The target is a DUF3846 domain-containing protein from Bacillota.

Target sequence: MKVLMVQPGEIPHETDIESGLGSLQAAVDGPIQAVYPYEDPVALICNEEGKLIGLPLNRALRDDIGEIYDIIAGNFLITGLGEESFSDLSPDLMEKYKEQFLAPESFVRIGGKILAVKQPVPSPEDKERTQKPPHKSGPEL

Starting nanobody, numbered sequentially along the chain: QLQLVESGGGLVQAGGSMRLSCAASRNISEDEVGWHRQAPGKQRELVAKIFLEYTHYADSVKGRFTISRDNTKNTVYLQMNSLKVEDTAVYYCAAYDFPTGESYWGQGTQVTVSS

Modelled complex:
């Protein structure tokens, strides 16, 4: 089953998973919750208790006027939606949701509101550099 | 710091109604607050949650249960209608505080539905 995988701090990517409950639970690190936030025939599959078990905050869900109504913690999937089951996400919807979730987010409270701040889009090269040169010290760095 | 105190549990006949309350020690208008339940020998499961004006329900309780919040009383409610024997569980209130990333749990209240 072709799905979109969205991980905290990462750009989204297409992946292939088996359609069973066990594979979905493994992908989101626990019991699943399925929600249907969009008019498109898709499901969003996430950890049912992600925030409560301390998974990192990932992306906001927004209503039609852009107001945040939920924040997903941990990995989530976008799948296609058949009549009675989850299905392959179509190529067009794959690209649409890759774009929608492209930039990782962080979350802050300001004046009694919760705001999402889009992070710079990471690349493999940038992540490697951040991880590799821990030895350097001094002014050059 | 947040303290959560559940009340309203007890014994009820199938088809009956019950309302649970979760009183918080501070303003929770910006927190995500939910009800979870654990039946004997089962994994804990989400029942309902509320964040701002948005609600979510487990499929097993949709149309029967209603979560609501009174911000003037720092209290979240779970109205449970058309109760079934399978609704028998300990019900826990839980809250998530975004600034700290901390979660808080109540001690739970027993709901027993008899046939």
């Amino acid at each position: 089953m072709k799905v979109l995988m969205v991980q905290p701090g990462e750009i989204p990517h297409e992946t292939d998973i088996e359609s069973g409950l066990g594979s979905l639970q493994a992908a989101v690190d626990g019991p699943i919750q399925a929600v249907y936030p969009y008019e498109d025939p898709v499901a969003l599959i996430c950890n049912e208790e992600g925030k409560l078990i301390g998974l990192p905050l990932n992306r906001a869900l927004r209503d039609d006027i852009g107001e945040i109504y939920d924040i997903i913690a941990g990995n989530f999937l976008i799948t296609g939606l058949g009549e009675e089951s989850f299905s392959d996400l179509s190529p067009d919807l794959m690209e649409k949701y890759k774009e929608q979730f492209l930039a990782p987010e962080s979350f802050v409270r300001i004046g009694g509101k919760i705001l999402a701040v889009k992070q710079p889009v990471p690349s493999p090269e940038d992540k490697e550099r951040t991880q590799k040169p821990p030895h350097k010290s001094g002014p050059e760095l | 710091q947040l303290q959560l105190v559940e009340s309203g549990g007890g014994l009820v006949q199938a088809g009956g109604s019950m309302r649970l309350s979760c009183a918080a020690s501070r303003n929770i208008s910006e927190d995500e607050v939910g009800w979870h339940r654990q039946a004997p020998g089962k994994q804990r499961e989400l029942v309902a949650k509320i964040f701002l004006e948005y609600t979510h329900y487990a499929d097993s309780v949709k149309g029967r249960f209603t979560i609501s919040r009174d911000n003037t009383k720092n209290t979240v409610y779970l109205q449970m209608n058309s109760l079934k024997v399978e609704d028998t569980a300990v019900y826990y209130c839980a809250a998530y505080d975004f600034p700290t990333g901390e979660s808080y749990w109540g001690q739970g209240t027993q709901v027993t539905v008899s046939s």

Every structure and binding outcome here comes from computation, and nothing has been measured.

Problem: What does E32T do in the nanobody's CDR1?

Solution: It ranks worse than the starting design, which remains the reference. Glu32 forms a salt bridge with target Lys51, though it lies near the like-charged target Asp70. Threonine offers Lys51 a hydrogen bond and packing instead. The pose shifts, and binder Arg44 loses its salt bridge to target Glu49, suggesting that the charge at 32 helps position the nanobody.

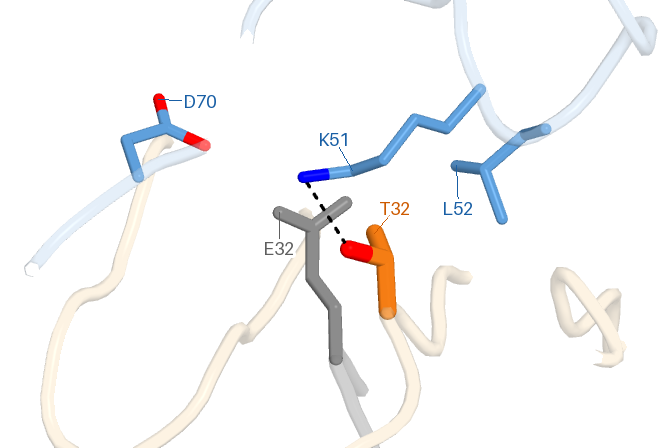
E32T beside target Lys51, Leu52 and Asp70, with the old side chain gray, the new one orange and target residues blue. The close-ups each come from a single predicted structure, whose polar contacts are dashed; only those that persist from model to model count as bonds in the text.

Problem: How does H56F fare in CDR2?

Solution: The variant is a better predicted binder and becomes the reference. His56 hydrogen-bonds to target Gln33 and rests against it. Phenylalanine gives up the bond but lies against both Gln33 and target Val35, so this patch of strand appears to reward nonpolar coverage.

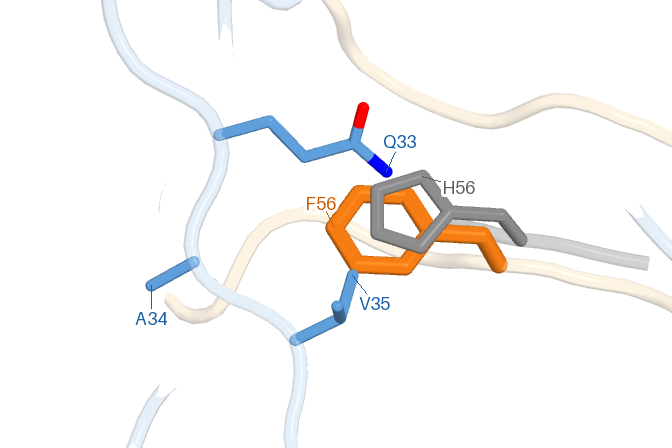
H56F with target Gln33, Ala34 and Val35.

Problem: What happens with K49L/Y54N, both in CDR2?

Solution: The pair scores far below the reference. Binder Lys49 normally pairs with target Asp70, while Tyr54 hydrogen-bonds to target Asp63 and leans on target Tyr69. The variant cannot be placed reliably on the target, so its contacts are unknown. Losing the charge, the ring or both could be responsible.

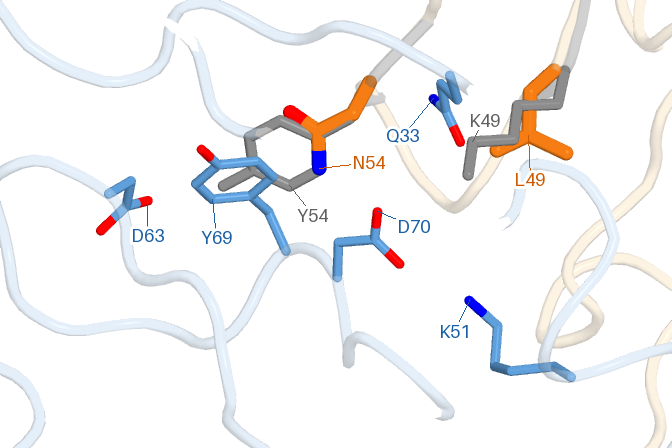
K49L/Y54N laid onto the reference's pose, near target Lys51, Asp63, Tyr69 and Asp70.

Problem: What is the effect of P99S in CDR3?

Solution: It outperforms the reference in silico and is carried forward with H56F. Pro99 sits against target Gly112, whereas serine only grazes target Arg109. These contacts do not explain the gain, though removing proline's backbone constraint may let the loop settle more comfortably.

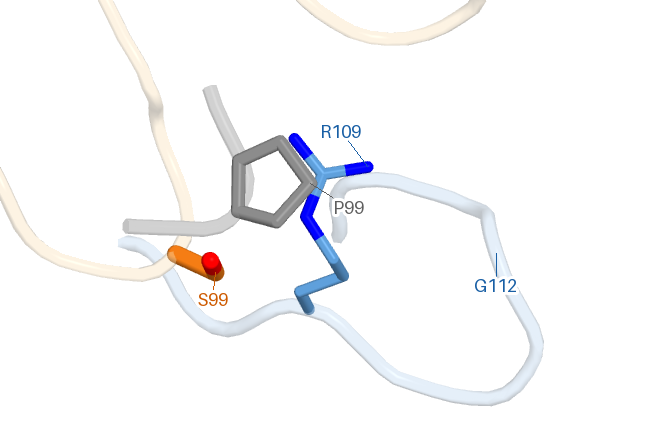
P99S near target Arg109 and Gly112.

Problem: How does CDR3 respond to Y96W/F98M?

Solution: This variant is inferior by the score and is set aside. Tryptophan keeps Tyr96's contact with target Lys51 and adds target Leu57. Methionine retains Phe98's contacts with target Ile71 and Ile114 but loses Lys51. A flexible chain may fill that space less well than a ring, although neither mutation is tested alone.

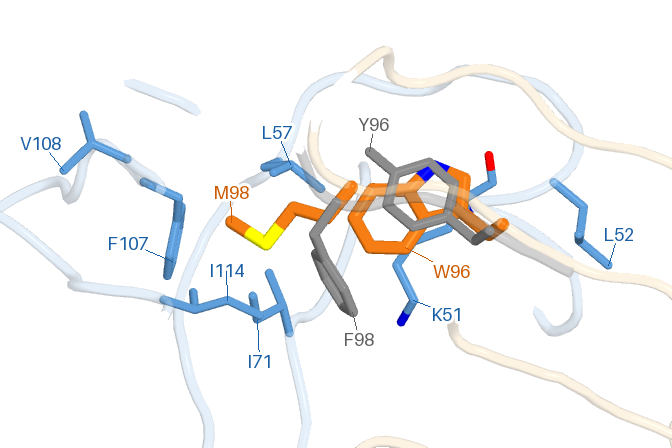
Y96W/F98M among target Lys51, Leu57, Ile71 and Ile114.

Problem: What comes of E32W, which puts a large aromatic group in CDR1?

Solution: The result is a much poorer predicted binder than the reference. Tryptophan lies against target Lys51 but cannot replace glutamate's salt bridge. As with threonine, touching the lysine seems a weak substitute for pairing with its charge.

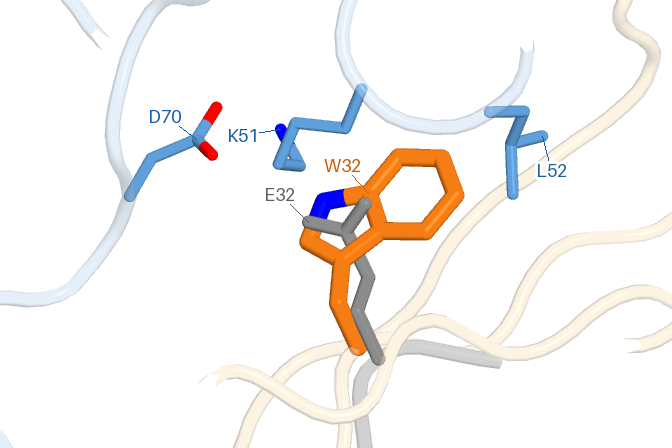
E32W with target Lys51, Leu52 and Asp70.

Problem: Where does S99D/S103A in CDR3 rank?

Solution: It ranks better, and both mutations join the reference. Where Ser99 only brushes target Arg109, aspartate forms a salt bridge with it. Ala103 gives up serine's hydrogen bond to the backbone of target Leu52 but stays in contact with that residue. The new charge pair is a plausible source of the gain, but the credit belongs to the two mutations jointly.

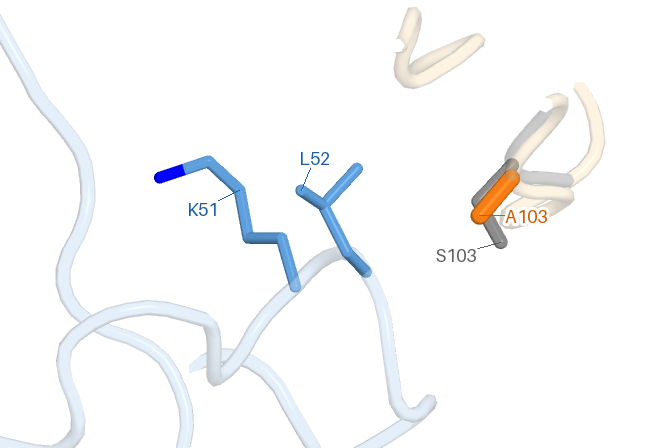
S103A beside target Lys51 and Leu52.

Problem: Does shortening a CDR1 acid with E30D make a difference?

Solution: The variant scores about level with the reference, which keeps Glu30. Glutamate forms a salt bridge with target Arg109 and touches both it and target Gly112. Aspartate preserves only the backbone hydrogen bond to Arg109. The lost contacts seem dispensable, perhaps because binder Asp99 also pairs with that arginine.

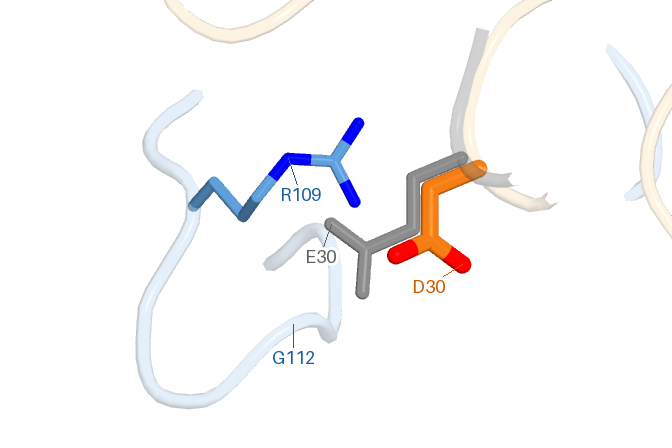
E30D next to target Arg109 and Gly112.

Problem: What about the same shortening nearby, E32D?

Solution: It underperforms the reference in silico. Aspartate still forms the salt bridge with target Lys51 and still sits near target Asp70, while binder Trp105 loses touch with target Glu49. Charge alone appears insufficient here, and glutamate's extra reach may allow a more favorable geometry.

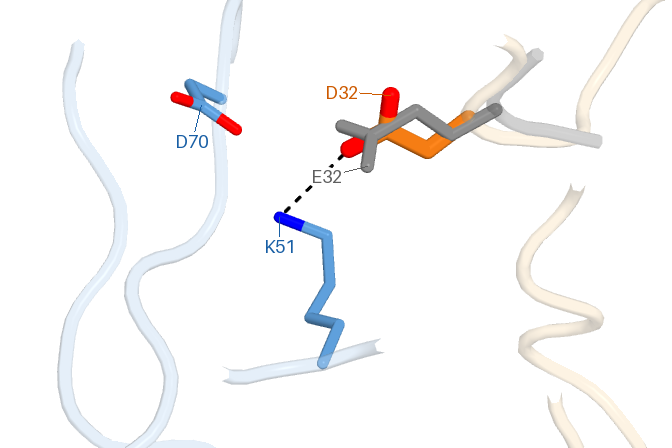
E32D with target Lys51 and Asp70.

Problem: What follows from F51G in CDR2?

Solution: The design ranks far worse than the reference. Phe51 rests against target Tyr69 and Ile114, whereas glycine makes no consistent contact. The nanobody shifts, separating its framework residues His36 and Arg44 from target Glu49. The ring probably serves as a hydrophobic anchor for the wider interface.

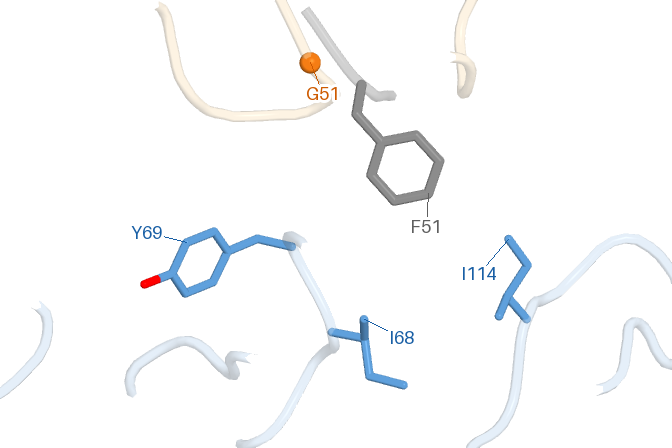
F51G near target Ile68, Tyr69 and Ile114.

Problem: How does A94L/F98Y in CDR3 compare with the reference?

Solution: It scores far below. Leu94 touches target Leu52, as alanine does, and Tyr98 keeps phenylalanine's partners while adding target Leu57. Elsewhere, binder His36 and Trp105 lose contact with target Glu49. Crowding at 94 or a hydroxyl in nonpolar surroundings at 98 could be the cost, but this step cannot separate them.

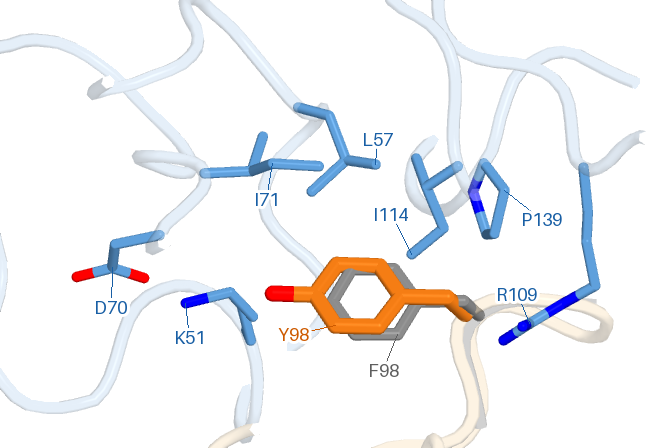
F98Y among target Lys51, Leu57, Ile71 and Ile114.

Problem: What does Y54I do in CDR2?

Solution: It yields a much poorer predicted binder than the reference. Isoleucine still meets target Tyr69 but has no hydroxyl to bond with target Asp63. This single mutation suggests that hydrophobic contact is not enough, and that tyrosine's hydrogen bond, its flat ring or both matter.

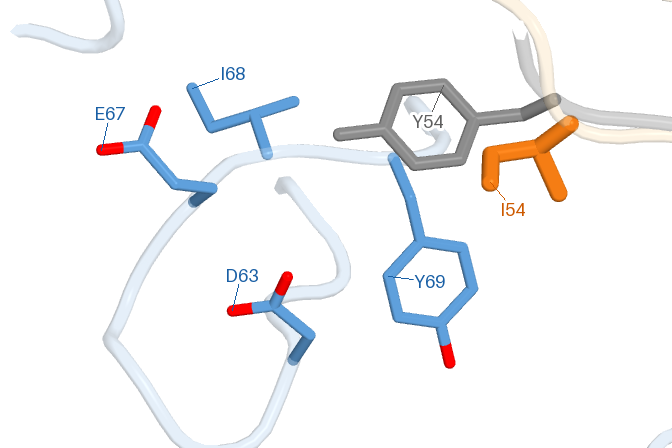
Y54I beside target Asp63 and Tyr69.

Problem: How does Y96M play out in CDR3?

Solution: The variant ranks worse than the reference. Methionine keeps tyrosine's contact with target Lys51 and also reaches target Leu52, but the pose moves and binder His36 loses its hold on target Glu49 and Leu52. Tyrosine's particular shape may help keep the neighboring framework seated.

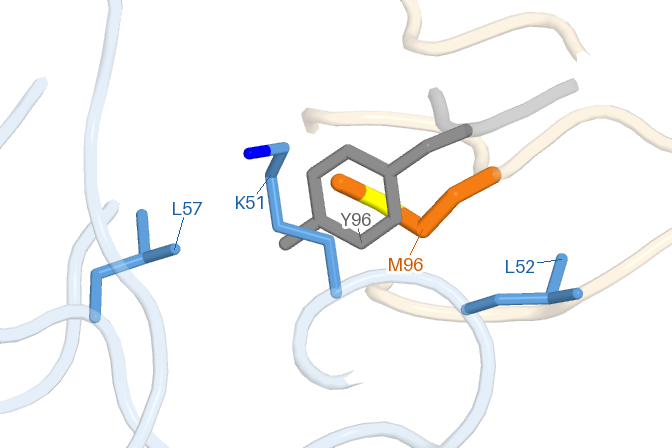
Y96M with target Lys51, Leu52 and Leu57.

Problem: What happens when A103I enlarges a CDR3 side chain?

Solution: By the score, it is inferior to the reference. Alanine touches target Leu52, and isoleucine extends to target Ile53 as well. The nanobody shifts, however, and its Arg44 loses the salt bridge to target Glu49. The added bulk seems to buy local contact at the expense of the overall fit.

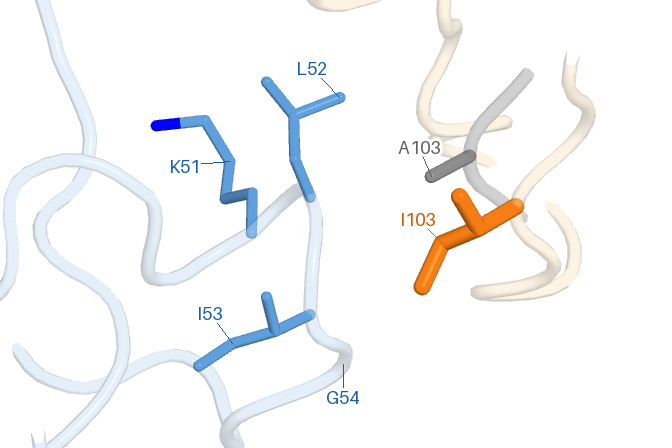
A103I near target Leu52, Ile53 and Gly54.

Problem: Does adding a hydroxyl with F51Y matter?

Solution: The two designs rank about the same, so Phe51 stays. Tyrosine keeps the contact with target Tyr69 but loses target Ile114. Binder Phe56 also parts from target Val35, while binder Gln43 meets target Pro31. Taken with the glycine result, this suggests that a ring against Tyr69 is the main requirement.

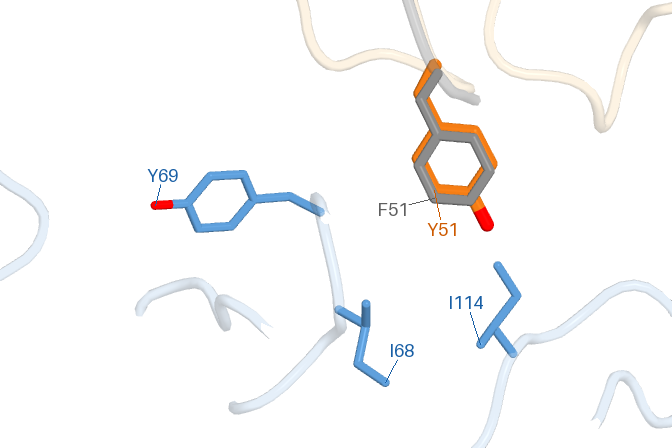
F51Y beside target Ile68, Tyr69 and Ile114.

Problem: What does D99P do, now that the binder carries Ala103?

Solution: It underperforms the reference in silico by a wide margin. Proline touches target Arg109 but cannot form aspartate's salt bridge. Since uncharged serine also scores above proline, the drop may reflect both the lost charge pair and a constrained backbone.

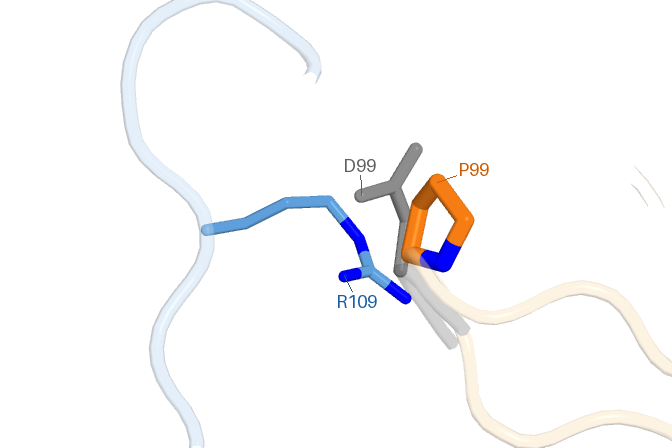
D99P with target Arg109.

Problem: How does Y54R/Y96F, spanning CDR2 and CDR3, turn out?

Solution: It ranks far worse than the reference. Arg54 stays against target Tyr69 but loses the hydrogen bond to target Asp63, with no salt bridge in its place. Phe96 still meets target Lys51, and binder Glu30 loses its salt bridge to target Arg109. The result echoes Y54I, although Y96F may also contribute.

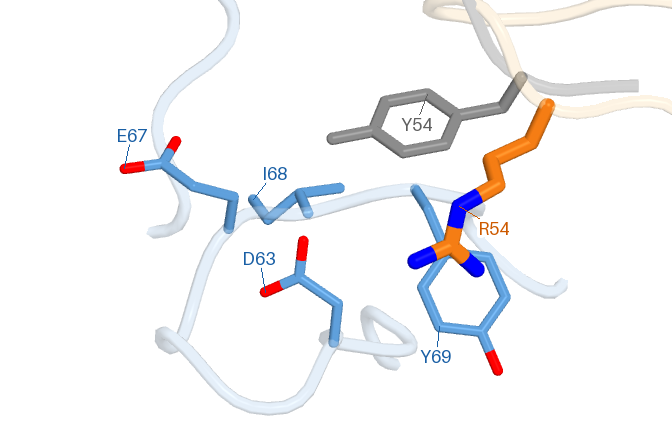
Y54R near target Asp63, Glu67 and Tyr69.

The best design overall carries H56F/P99D/S103A relative to the start. It is a far better predicted binder, and its interface is modelled with confidence.

Final sequence: QLQLVESGGGLVQAGGSMRLSCAASRNISEDEVGWHRQAPGKQRELVAKIFLEYTFYADSVKGRFTISRDNTKNTVYLQMNSLKVEDTAVYYCAAYDFDTGEAYWGQGTQVTVSS

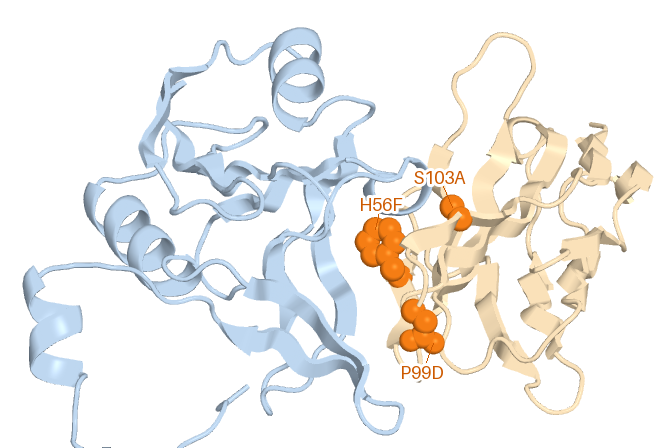
The final complex, with the target pale blue, the binder pale orange and the side chains changed by H56F/P99D/S103A as orange spheres.

So what does this target want from a binder? Along its strands, the predictions favor aromatic side chains: phenylalanine or tyrosine at binder position 51 against target Tyr69, phenylalanine at 56 over target Gln33 and Val35, and tyrosine at 54, where it both meets Tyr69 and bonds to Asp63 in a target loop. In CDR3, they favor keeping Tyr96 against target Lys51 and Phe98 against target Ile71 and Ile114, though the evidence for Phe98 comes only from paired mutations.

They also favor well-placed charges, with glutamate at binder position 32 for target Lys51 and aspartate at 99 for target Arg109. Either acid serves at 30. The best model also pairs binder Lys49 with target Asp70 and binder Arg44 with target Glu49, although neither is tested alone. Around target Leu52, it keeps small alanines at binder positions 94 and 103, with framework His36 and Trp105 completing the contact.

The predictions argue against proline at binder position 99, a neutral or shorter side chain at 32, removing the ring at 51, replacing Tyr54 and adding bulk beside target Leu52. An extra local contact deserves caution whenever the model also draws the nanobody's framework away from target Glu49.